The target is HMPREF0551_2012, a bacterial protein of the UPF0250 family. Its binding site spans the face of a β-sheet, one side of a neighbouring helix and nearby loops, one of them rich in glycine and polar residues.

Target sequence: MTDPKHPEHLTNEAVPAEPSAVDPLQFPMEFPLKVMGKNEPGFTETIADVLGRHIADFDPKTLDVRHSKGGNYLSLTATFTAHSRQQLDDLYRELSALPQVSYLI

The starting design is a helical minibinder of 72 residues: QLPFFGSAYGQKLLRLFFESAERFFYGIKDEAEKKEFLEMVYEIFRKYGEYIAFLEKHFPDLAAEMKRILSQ

Modelled complex:
């Protein structure tokens, strides 16, 4: 059984042989990345720092921030131009490694 | 409209999303916080029926908890 917190196929799919030949995705594309975590000090800043390392010209003021009804969770949406599958893989890998992140979509 | 999630890559990301959400959900001790967490998960899926079908098919226990808690 795979560990639900650390799905092995994500960590093991870092070796694309011919991604453009079998990948239906067309780059560049507009990509609405969602990151959810607990509403704790520094969460938004931490996520914005990661996004800024992977997205050219990222502006943290463009993050859409939504609160859960009780205020305990944040959902951050970053809409950006994704230029490759590798960019998305690297971004997802770094964000998913953060203990503050509940999920990514 | 998310044709991205019909692709092999998109299906991988959906699986990782639900695996992470399931892991985090079962770590929540407080019932009200469980509901709060699942409400945010559901907000993503309201627009996209294929996500709900994917959840029911591959994560049936989480789907059942979502239906139970969100009906309260």
């Amino acid at each position: 059984m795979t560990d639900p917190k650390h799905p092995e196929h994500l960590t093991n799919e870092a070796v694309p042989a011919e991604p453009s030949a079998v990948d239906p995705l067309q780059f560049p594309m507009e990509f609405p990345l969602k990151v959810m975590g607990k509403n704790e000090p520094g969460f938004t800043e931490t996520i914005a720092d990661v996004l800024g390392r992977h997205i050219a010209d990222f502006d943290p003021k463009t993050l859409d921030v939504r609160h859960s009804k009780g205020g305990n969770y944040l959902s951050l949406t970053a809409t950006f131009t994704a230029h490759s599958r590798q960019q998305l893989d690297d971004l997802y890998r770094e964000l998913s490694a953060l203990p503050q992140v509940s999920y990514l979509i | 409209q998310l044709p991205f999630f019909g692709s092999a890559y998109g299906q991988k990301l959906l699986r990782l999303f639900f695996e992470s959400a399931e892991r985090f959900f079962y770590g929540i001790k407080d019932e009200a916080e469980k509901k709060e967490f699942l409400e945010m998960v559901y907000e993503i899926f309201r627009k996209y029926g294929e996500y709900i079908a994917f959840l029911e098919k591959h994560f049936p226990d989480l789907a059942a908890e979502m239906k139970r808690i969100l009906s309260q």

All structures and effects on binding here are computed, so they are plausible estimates rather than measurements.

Trial 1 makes I44D in the binder's third helix, and the variant is expected to bind about as well as the start. Ile44 rests against the target's Lys34, Tyr103 and Ile105. Aspartate keeps the Lys34 contact and exchanges the others for a salt bridge to target Arg66 and hydrogen bonds to Ser75 and Tyr103. The polar gains may just offset the lost packing, and the substitution is not kept.

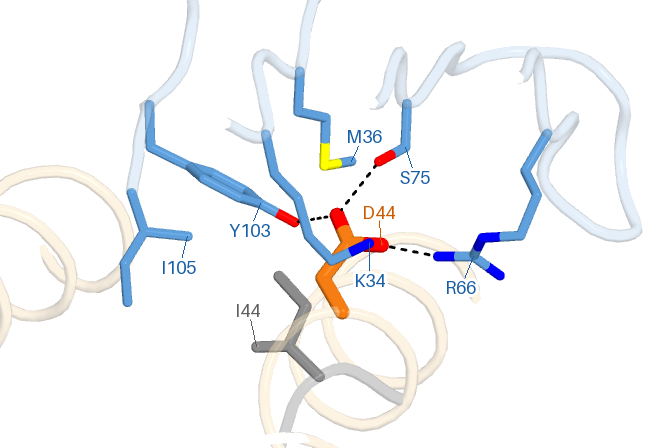
I44D, with the old side chain in gray, the new one in orange, and target residues including Lys34, Arg66 and Tyr103 in blue. Only one of the repeated predictions is pictured each time, with dashes for its possible hydrogen bonds; the description keeps to bonds found in a majority of the models.

Trial 2, E39P in the same helix, is expected to give a far weaker binder. Glu39 only grazes the target's Lys69, and proline has no lasting contact. The binder shifts, and its Phe17 and Ile44 leave target Tyr103. Proline cannot donate a backbone hydrogen bond, so a distorted helix is the likely cause.

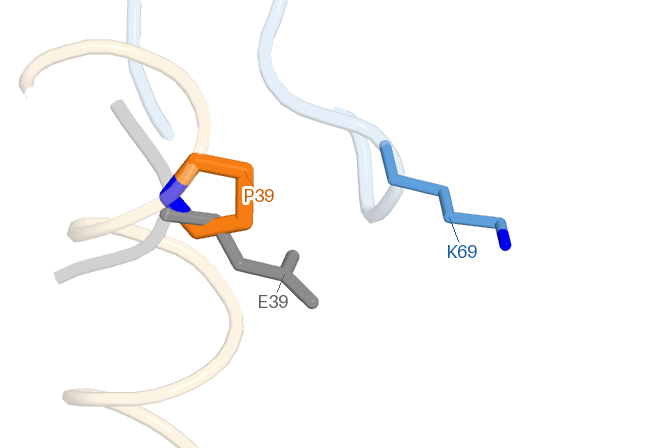
E39P beside the target's Lys69.

With E36Q, trial 3 is also expected to yield a much weaker binder. Glu36 hydrogen-bonds to the target's Ser68 and Asn72 and to the loop backbone at Gly70, Gly71 and Asn72. Glutamine retains only the bonds to Asn72, and the binder moves. The loop seems to need a carboxylate, whose two oxygens can both accept hydrogen bonds.

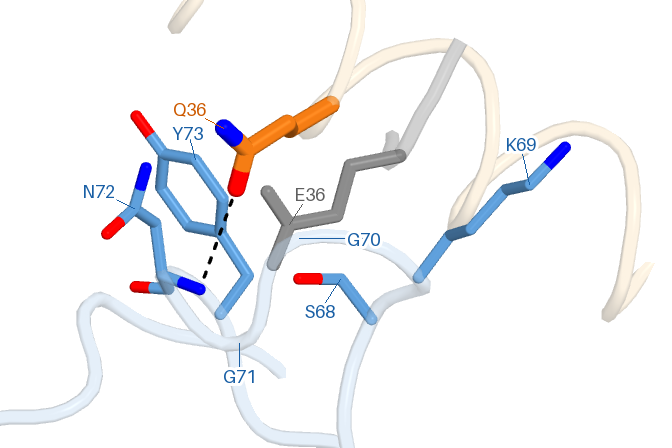
E36Q with the target's Ser68 through Tyr73.

Trial 4 places R23E in the second helix, and a weaker binder is expected. Neither side chain touches the target steadily, yet the binder repositions and its Ser20, Val41 and Ile44 all lose target Tyr103. The charge reversal may act indirectly, since no contact at position 23 explains the result.

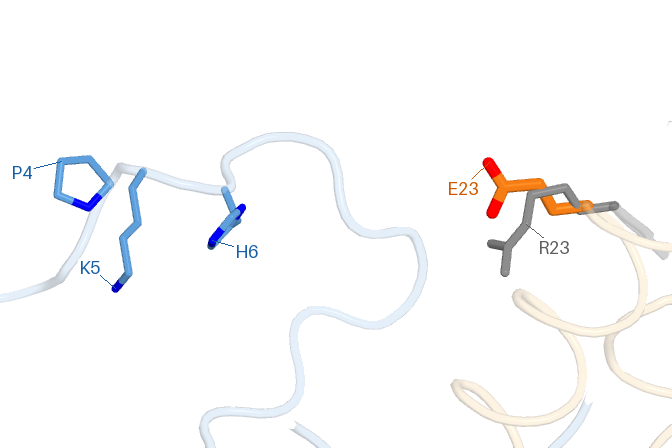
R23E with the target's Pro4, Lys5 and His6.

The E39Q variant of trial 5 is expected to be a weaker binder than the start. Glutamine brushes the target's Lys69 much as glutamate does, but lacks the negative charge that presumably attracts the lysine. Elsewhere, binder Tyr9 loses target Leu88, and binder Ser20 loses target Tyr103.

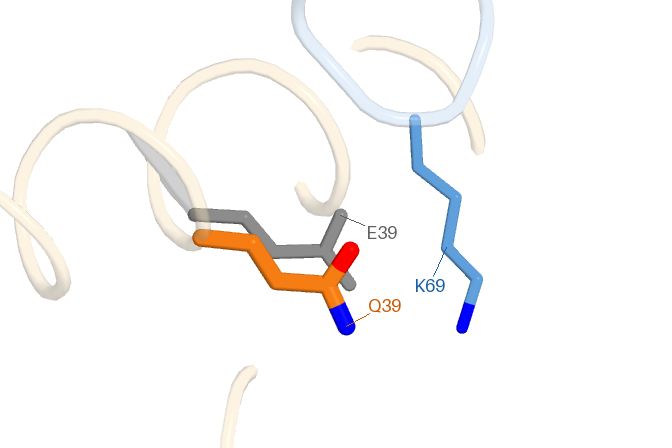
E39Q near the target's Lys69.

Trial 6 introduces M40W in the third helix and is expected to produce a weaker binder. Met40 lies on the target's sheet among Met36, His67, Ser68, Tyr73 and Ser75. Tryptophan adds Arg66 and Leu74 on the target but gives up Met36, and the binder is displaced. The rigid ring probably fits less well than a flexible methionine.

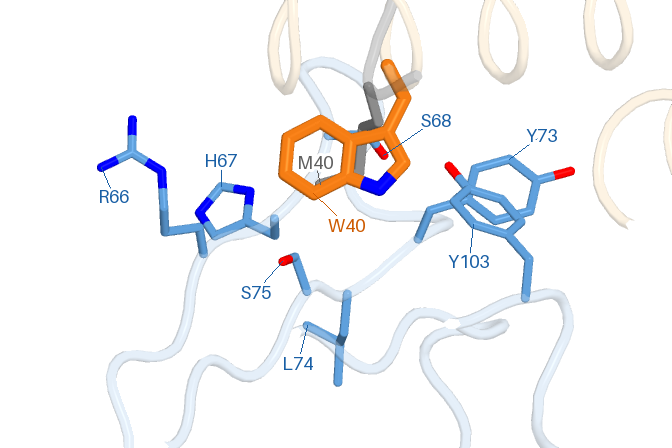
M40W with target residues including Arg66, His67, Tyr73 and Ser75.

In trial 7, Y9L in the second helix is expected to make the binder weaker. Tyr9 sits against the target's Leu25, Arg85, Leu88 and Asp89, and hydrogen-bonds to both the side chain and backbone of Asp89. Leucine reaches only Leu25 and Arg85, which suggests that tyrosine's length and hydroxyl are useful here.

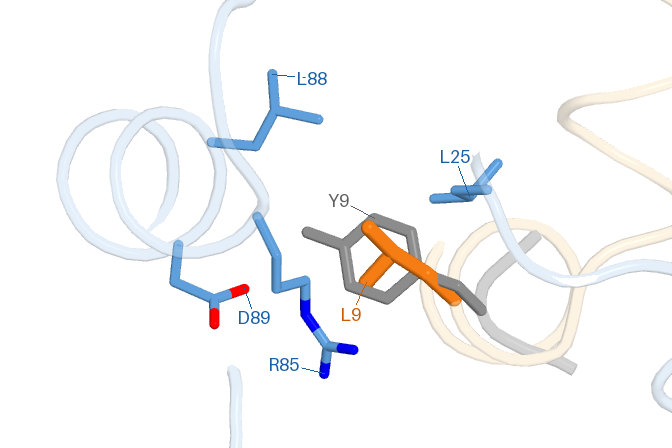
Y9L among the target's Leu25, Arg85, Leu88 and Asp89.

Trial 8 makes F45I in the third helix, and the result is expected to be a stronger binder. Neither residue has a persistent target contact, although binder Glu33 now meets target Asn72. The smaller side chain may let the binder's helices settle differently, but the contacts leave the reason open. This variant becomes the best design so far and the basis for what follows.

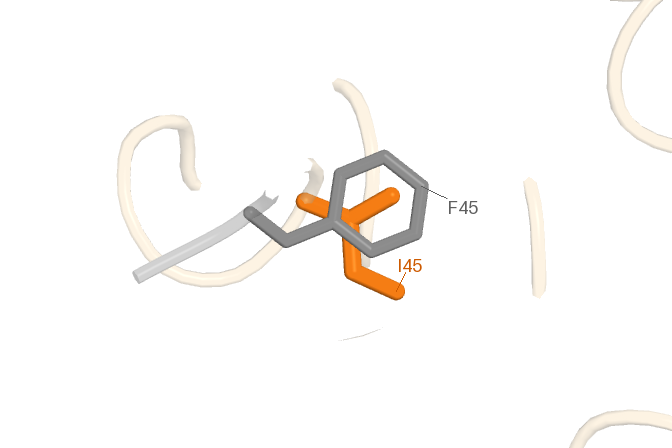
F45I, with no target residue close enough to be drawn.

Trial 9 adds A21E in the second helix, for what is expected to be a weaker binder than the best design so far. Ala21 fits against the target's Tyr103, whereas glutamate only skims it and Ser102. The binder shifts, and its Ser20 and Phe37 lose Tyr103 too. A longer, charged side chain seems ill suited to this close approach.

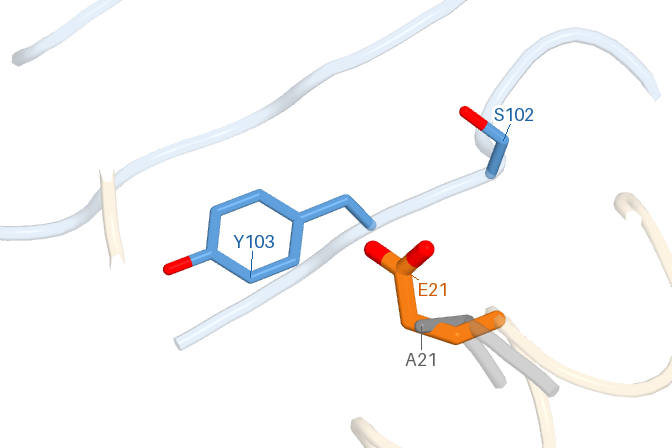
A21E next to the target's Ser102 and Tyr103.

Y9M, in trial 10, is likewise expected to give a weaker binder. Methionine preserves the contacts with target Leu25, Arg85 and Leu88, but neither touches Asp89 nor hydrogen-bonds to it. Leucine shares that loss, so hydrophobic contact alone appears unable to replace the tyrosine.

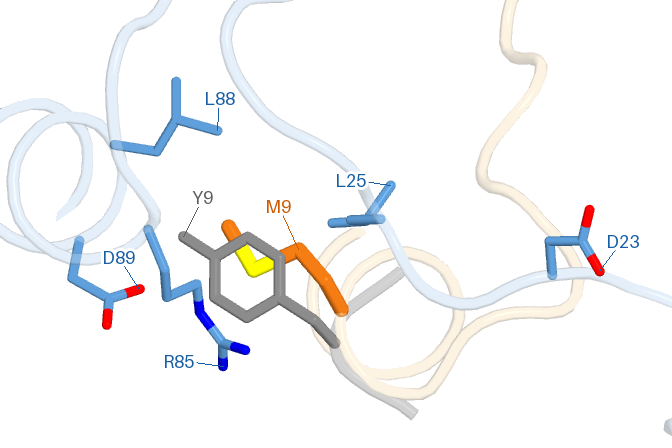
Y9M with the target's Asp23, Leu25, Arg85, Leu88 and Asp89.

Trial 11 puts S20F in the second helix, and the expectation is a weaker binder. Ser20 touches the target's Tyr103, and phenylalanine keeps that contact while also reaching target Ser96. Binder Glu33 loses target Asn72. The ring may crowd the interface, though the local contacts show no clear penalty.

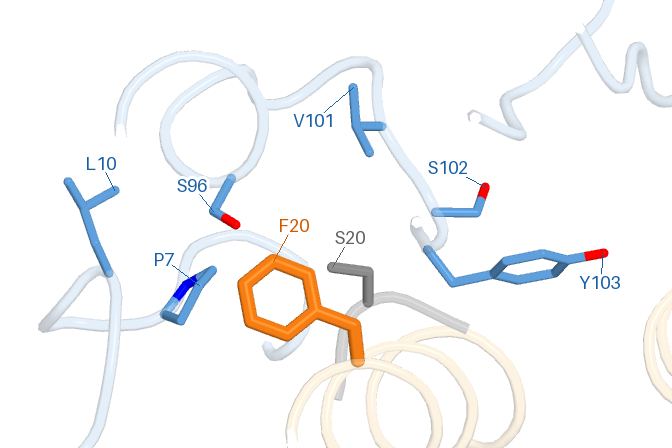
S20F with target residues including Ser96, Val101, Ser102 and Tyr103.

Trial 12 makes F24A, one turn further along, and is expected to yield a stronger binder. Phe24 contacts the target's Lys38, Tyr73 and Ser102, of which alanine keeps only Ser102. Binder Glu33 moves from target Asn72 to lie against Tyr73 and hydrogen-bond with it, while binder Leu13 gains target Phe31. Removing the ring plausibly lets the rest of the interface seat better. F24A is carried forward with F45I.

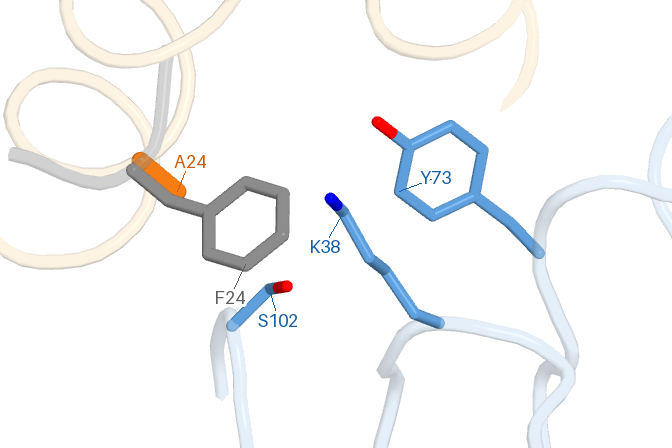
F24A with the target's Lys38, Tyr73 and Ser102.

With M40F in trial 13, the design is expected to be a weaker binder. Phenylalanine keeps methionine's partners and adds the target's Arg66, Tyr73 and Leu74, but binder Leu13 and Leu16 come away from target Phe31 and Tyr92, respectively. As with tryptophan, an aromatic ring seems to gain local contact at the expense of fit elsewhere.

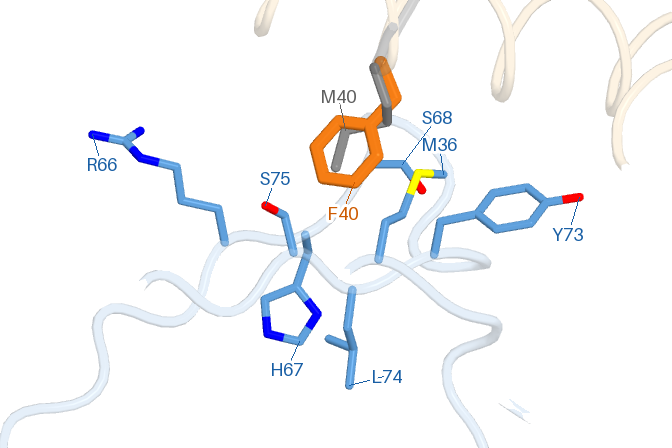
M40F with target residues including Met36, Arg66, Tyr73 and Leu74.

Trial 14, S20V, is expected to result in a weaker binder too. Valine leaves serine's partner, target Tyr103, for Ser96, Val101 and Ser102. The binder moves, and its Phe37 also loses Tyr103, although its Lys12 gains a salt bridge to target Asp89. Together with S20F, this suggests that position 20 prefers a small polar residue.

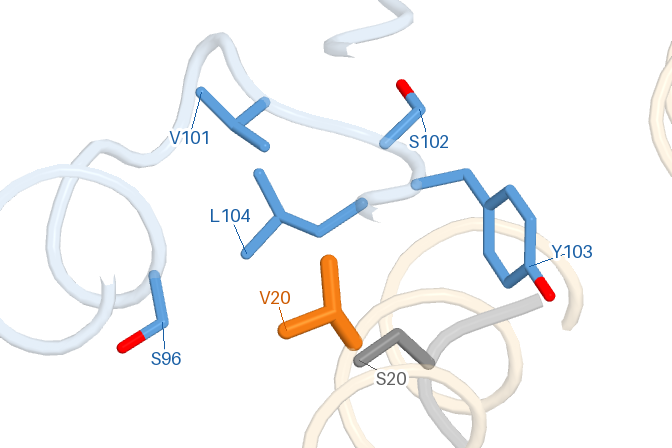
S20V with the target's Ser96 and Val101 through Leu104.

Trial 15 introduces Y42W in the third helix, and expected binding is essentially unchanged. Neither ring makes sustained contact with the target, which probably explains the tolerance. The design keeps Tyr42.

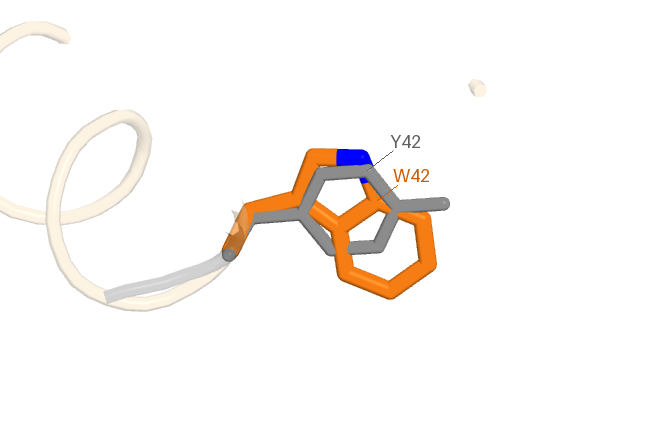
Y42W, with no target residue near enough to appear.

Trial 16 makes I44D again, now alongside F45I and F24A, and the variant is expected to be a stronger binder. Aspartate drops isoleucine's contact with target Lys34 but stays against Tyr103 and Ile105, adding a salt bridge to Arg66 and a hydrogen bond to Tyr103. The binder shifts, and its Met40 gains target Arg66 and Tyr73 as well as a backbone hydrogen bond to Tyr103.

In trial 1 the same substitution sacrifices the packing against target Tyr103 and Ile105. Here the polar bonds come without that cost, presumably through F45I, F24A or both. I44D joins them in the best design so far.

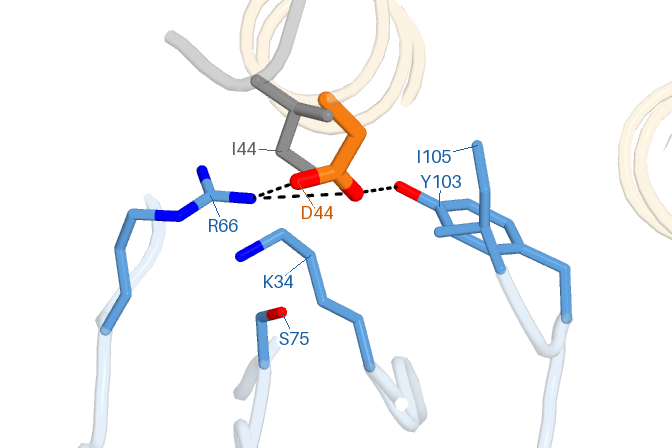
I44D with the target's Lys34, Arg66, Ser75, Tyr103 and Ile105.

In trial 17, I45Q is expected to leave the binder weaker. Both side chains make only glancing contact with the target's Ile105, but with glutamine, binder Asp44 loses Ile105 and binder Glu43 loses target Arg66. A mid-sized aliphatic residue may position these neighbours better than either glutamine or phenylalanine.

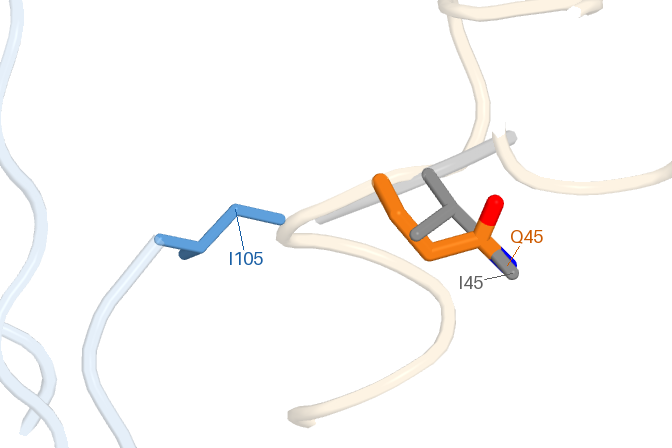
I45Q near the target's Ile105.

Trial 18 makes E33L in the third helix, and the binder is expected to be neither stronger nor weaker. Glu33 touches and hydrogen-bonds to the target's Tyr73, whereas leucine leans on Asn72. That hydrogen bond thus appears dispensable, and it may not be what F24A contributes. Glu33 stays.

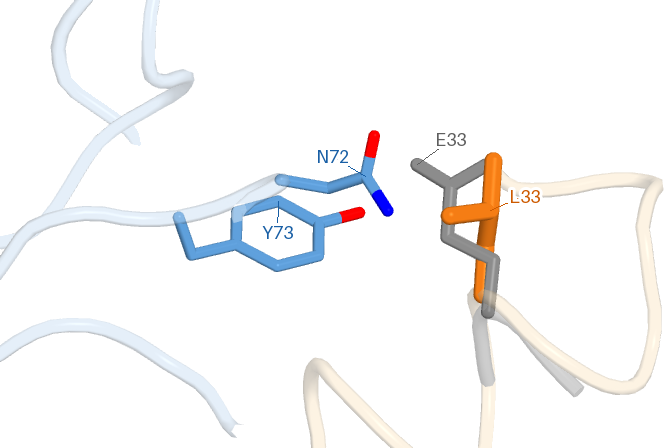
E33L beside the target's Asn72 and Tyr73.

The A21V variant of trial 19 is expected to bind about as strongly as the best design so far. Valine touches the target's Tyr103 as alanine does, while binder Phe17 loses target Leu104, and binder Ala24 and Phe37 lose target Ser102. A little extra nonpolar bulk seems tolerable where glutamate is not, but the substitution is not adopted.

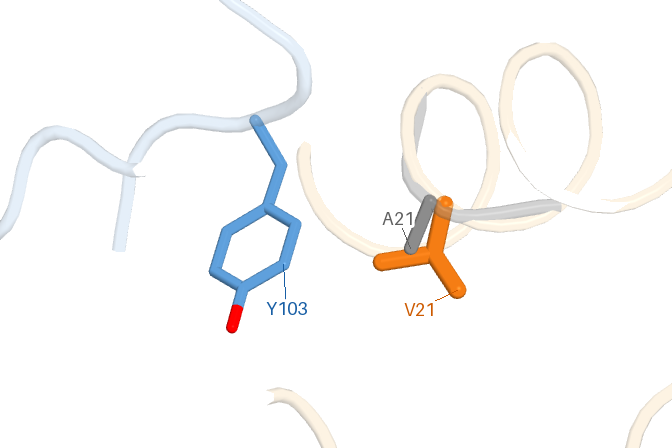
A21V against the target's Tyr103.

The best design overall is that of trial 16, which carries F24A, I44D and F45I. It is expected to be a far stronger binder than the start, and its interface is predicted with confidence.

Final sequence: QLPFFGSAYGQKLLRLFFESAERAFYGIKDEAEKKEFLEMVYEDIRKYGEYIAFLEKHFPDLAAEMKRILSQ

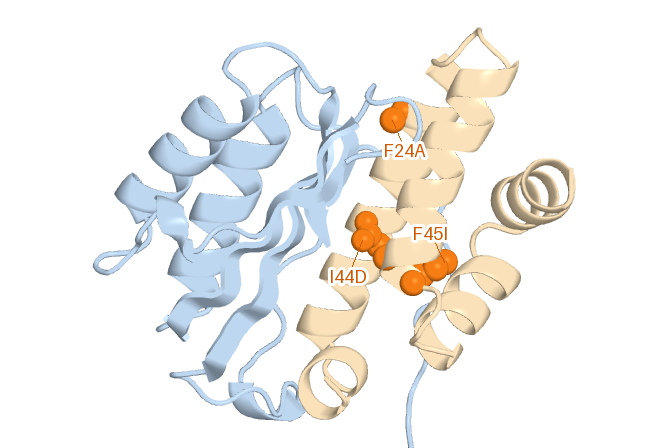
The whole final complex, with the target in pale blue, the binder in pale orange and the side chains that differ from the start as orange spheres.

Against this target, the predictions favor a binder whose third helix lays hydrophobic residues on the sheet with acidic residues at either side. Glu36 needs its carboxylate for the target loop from Ser68 to Asn72, and Glu39 pairs with target Lys69. Asp44 bridges to target Arg66 and helps when it also stays against Tyr103 and Ile105. Between them, position 40 does best with flexible methionine, while binder Phe37 and Val41, neither of them varied, cover target Tyr103.

On the second helix, the predictions favor tyrosine at 9 to hydrogen-bond with target Asp89, serine at 20, alanine or valine at 21, and alanine at 24. Just off the interface, isoleucine is preferred at binder position 45, and positions 33 and 42 tolerate the substitutions tried. The changes to avoid in the binder are proline at 39, loss of charge at 36 or 39, aromatic rings at 24 or 40, aliphatic replacements at 9, larger hydrophobic residues at 20, glutamate at 21 or 23, and glutamine at 45.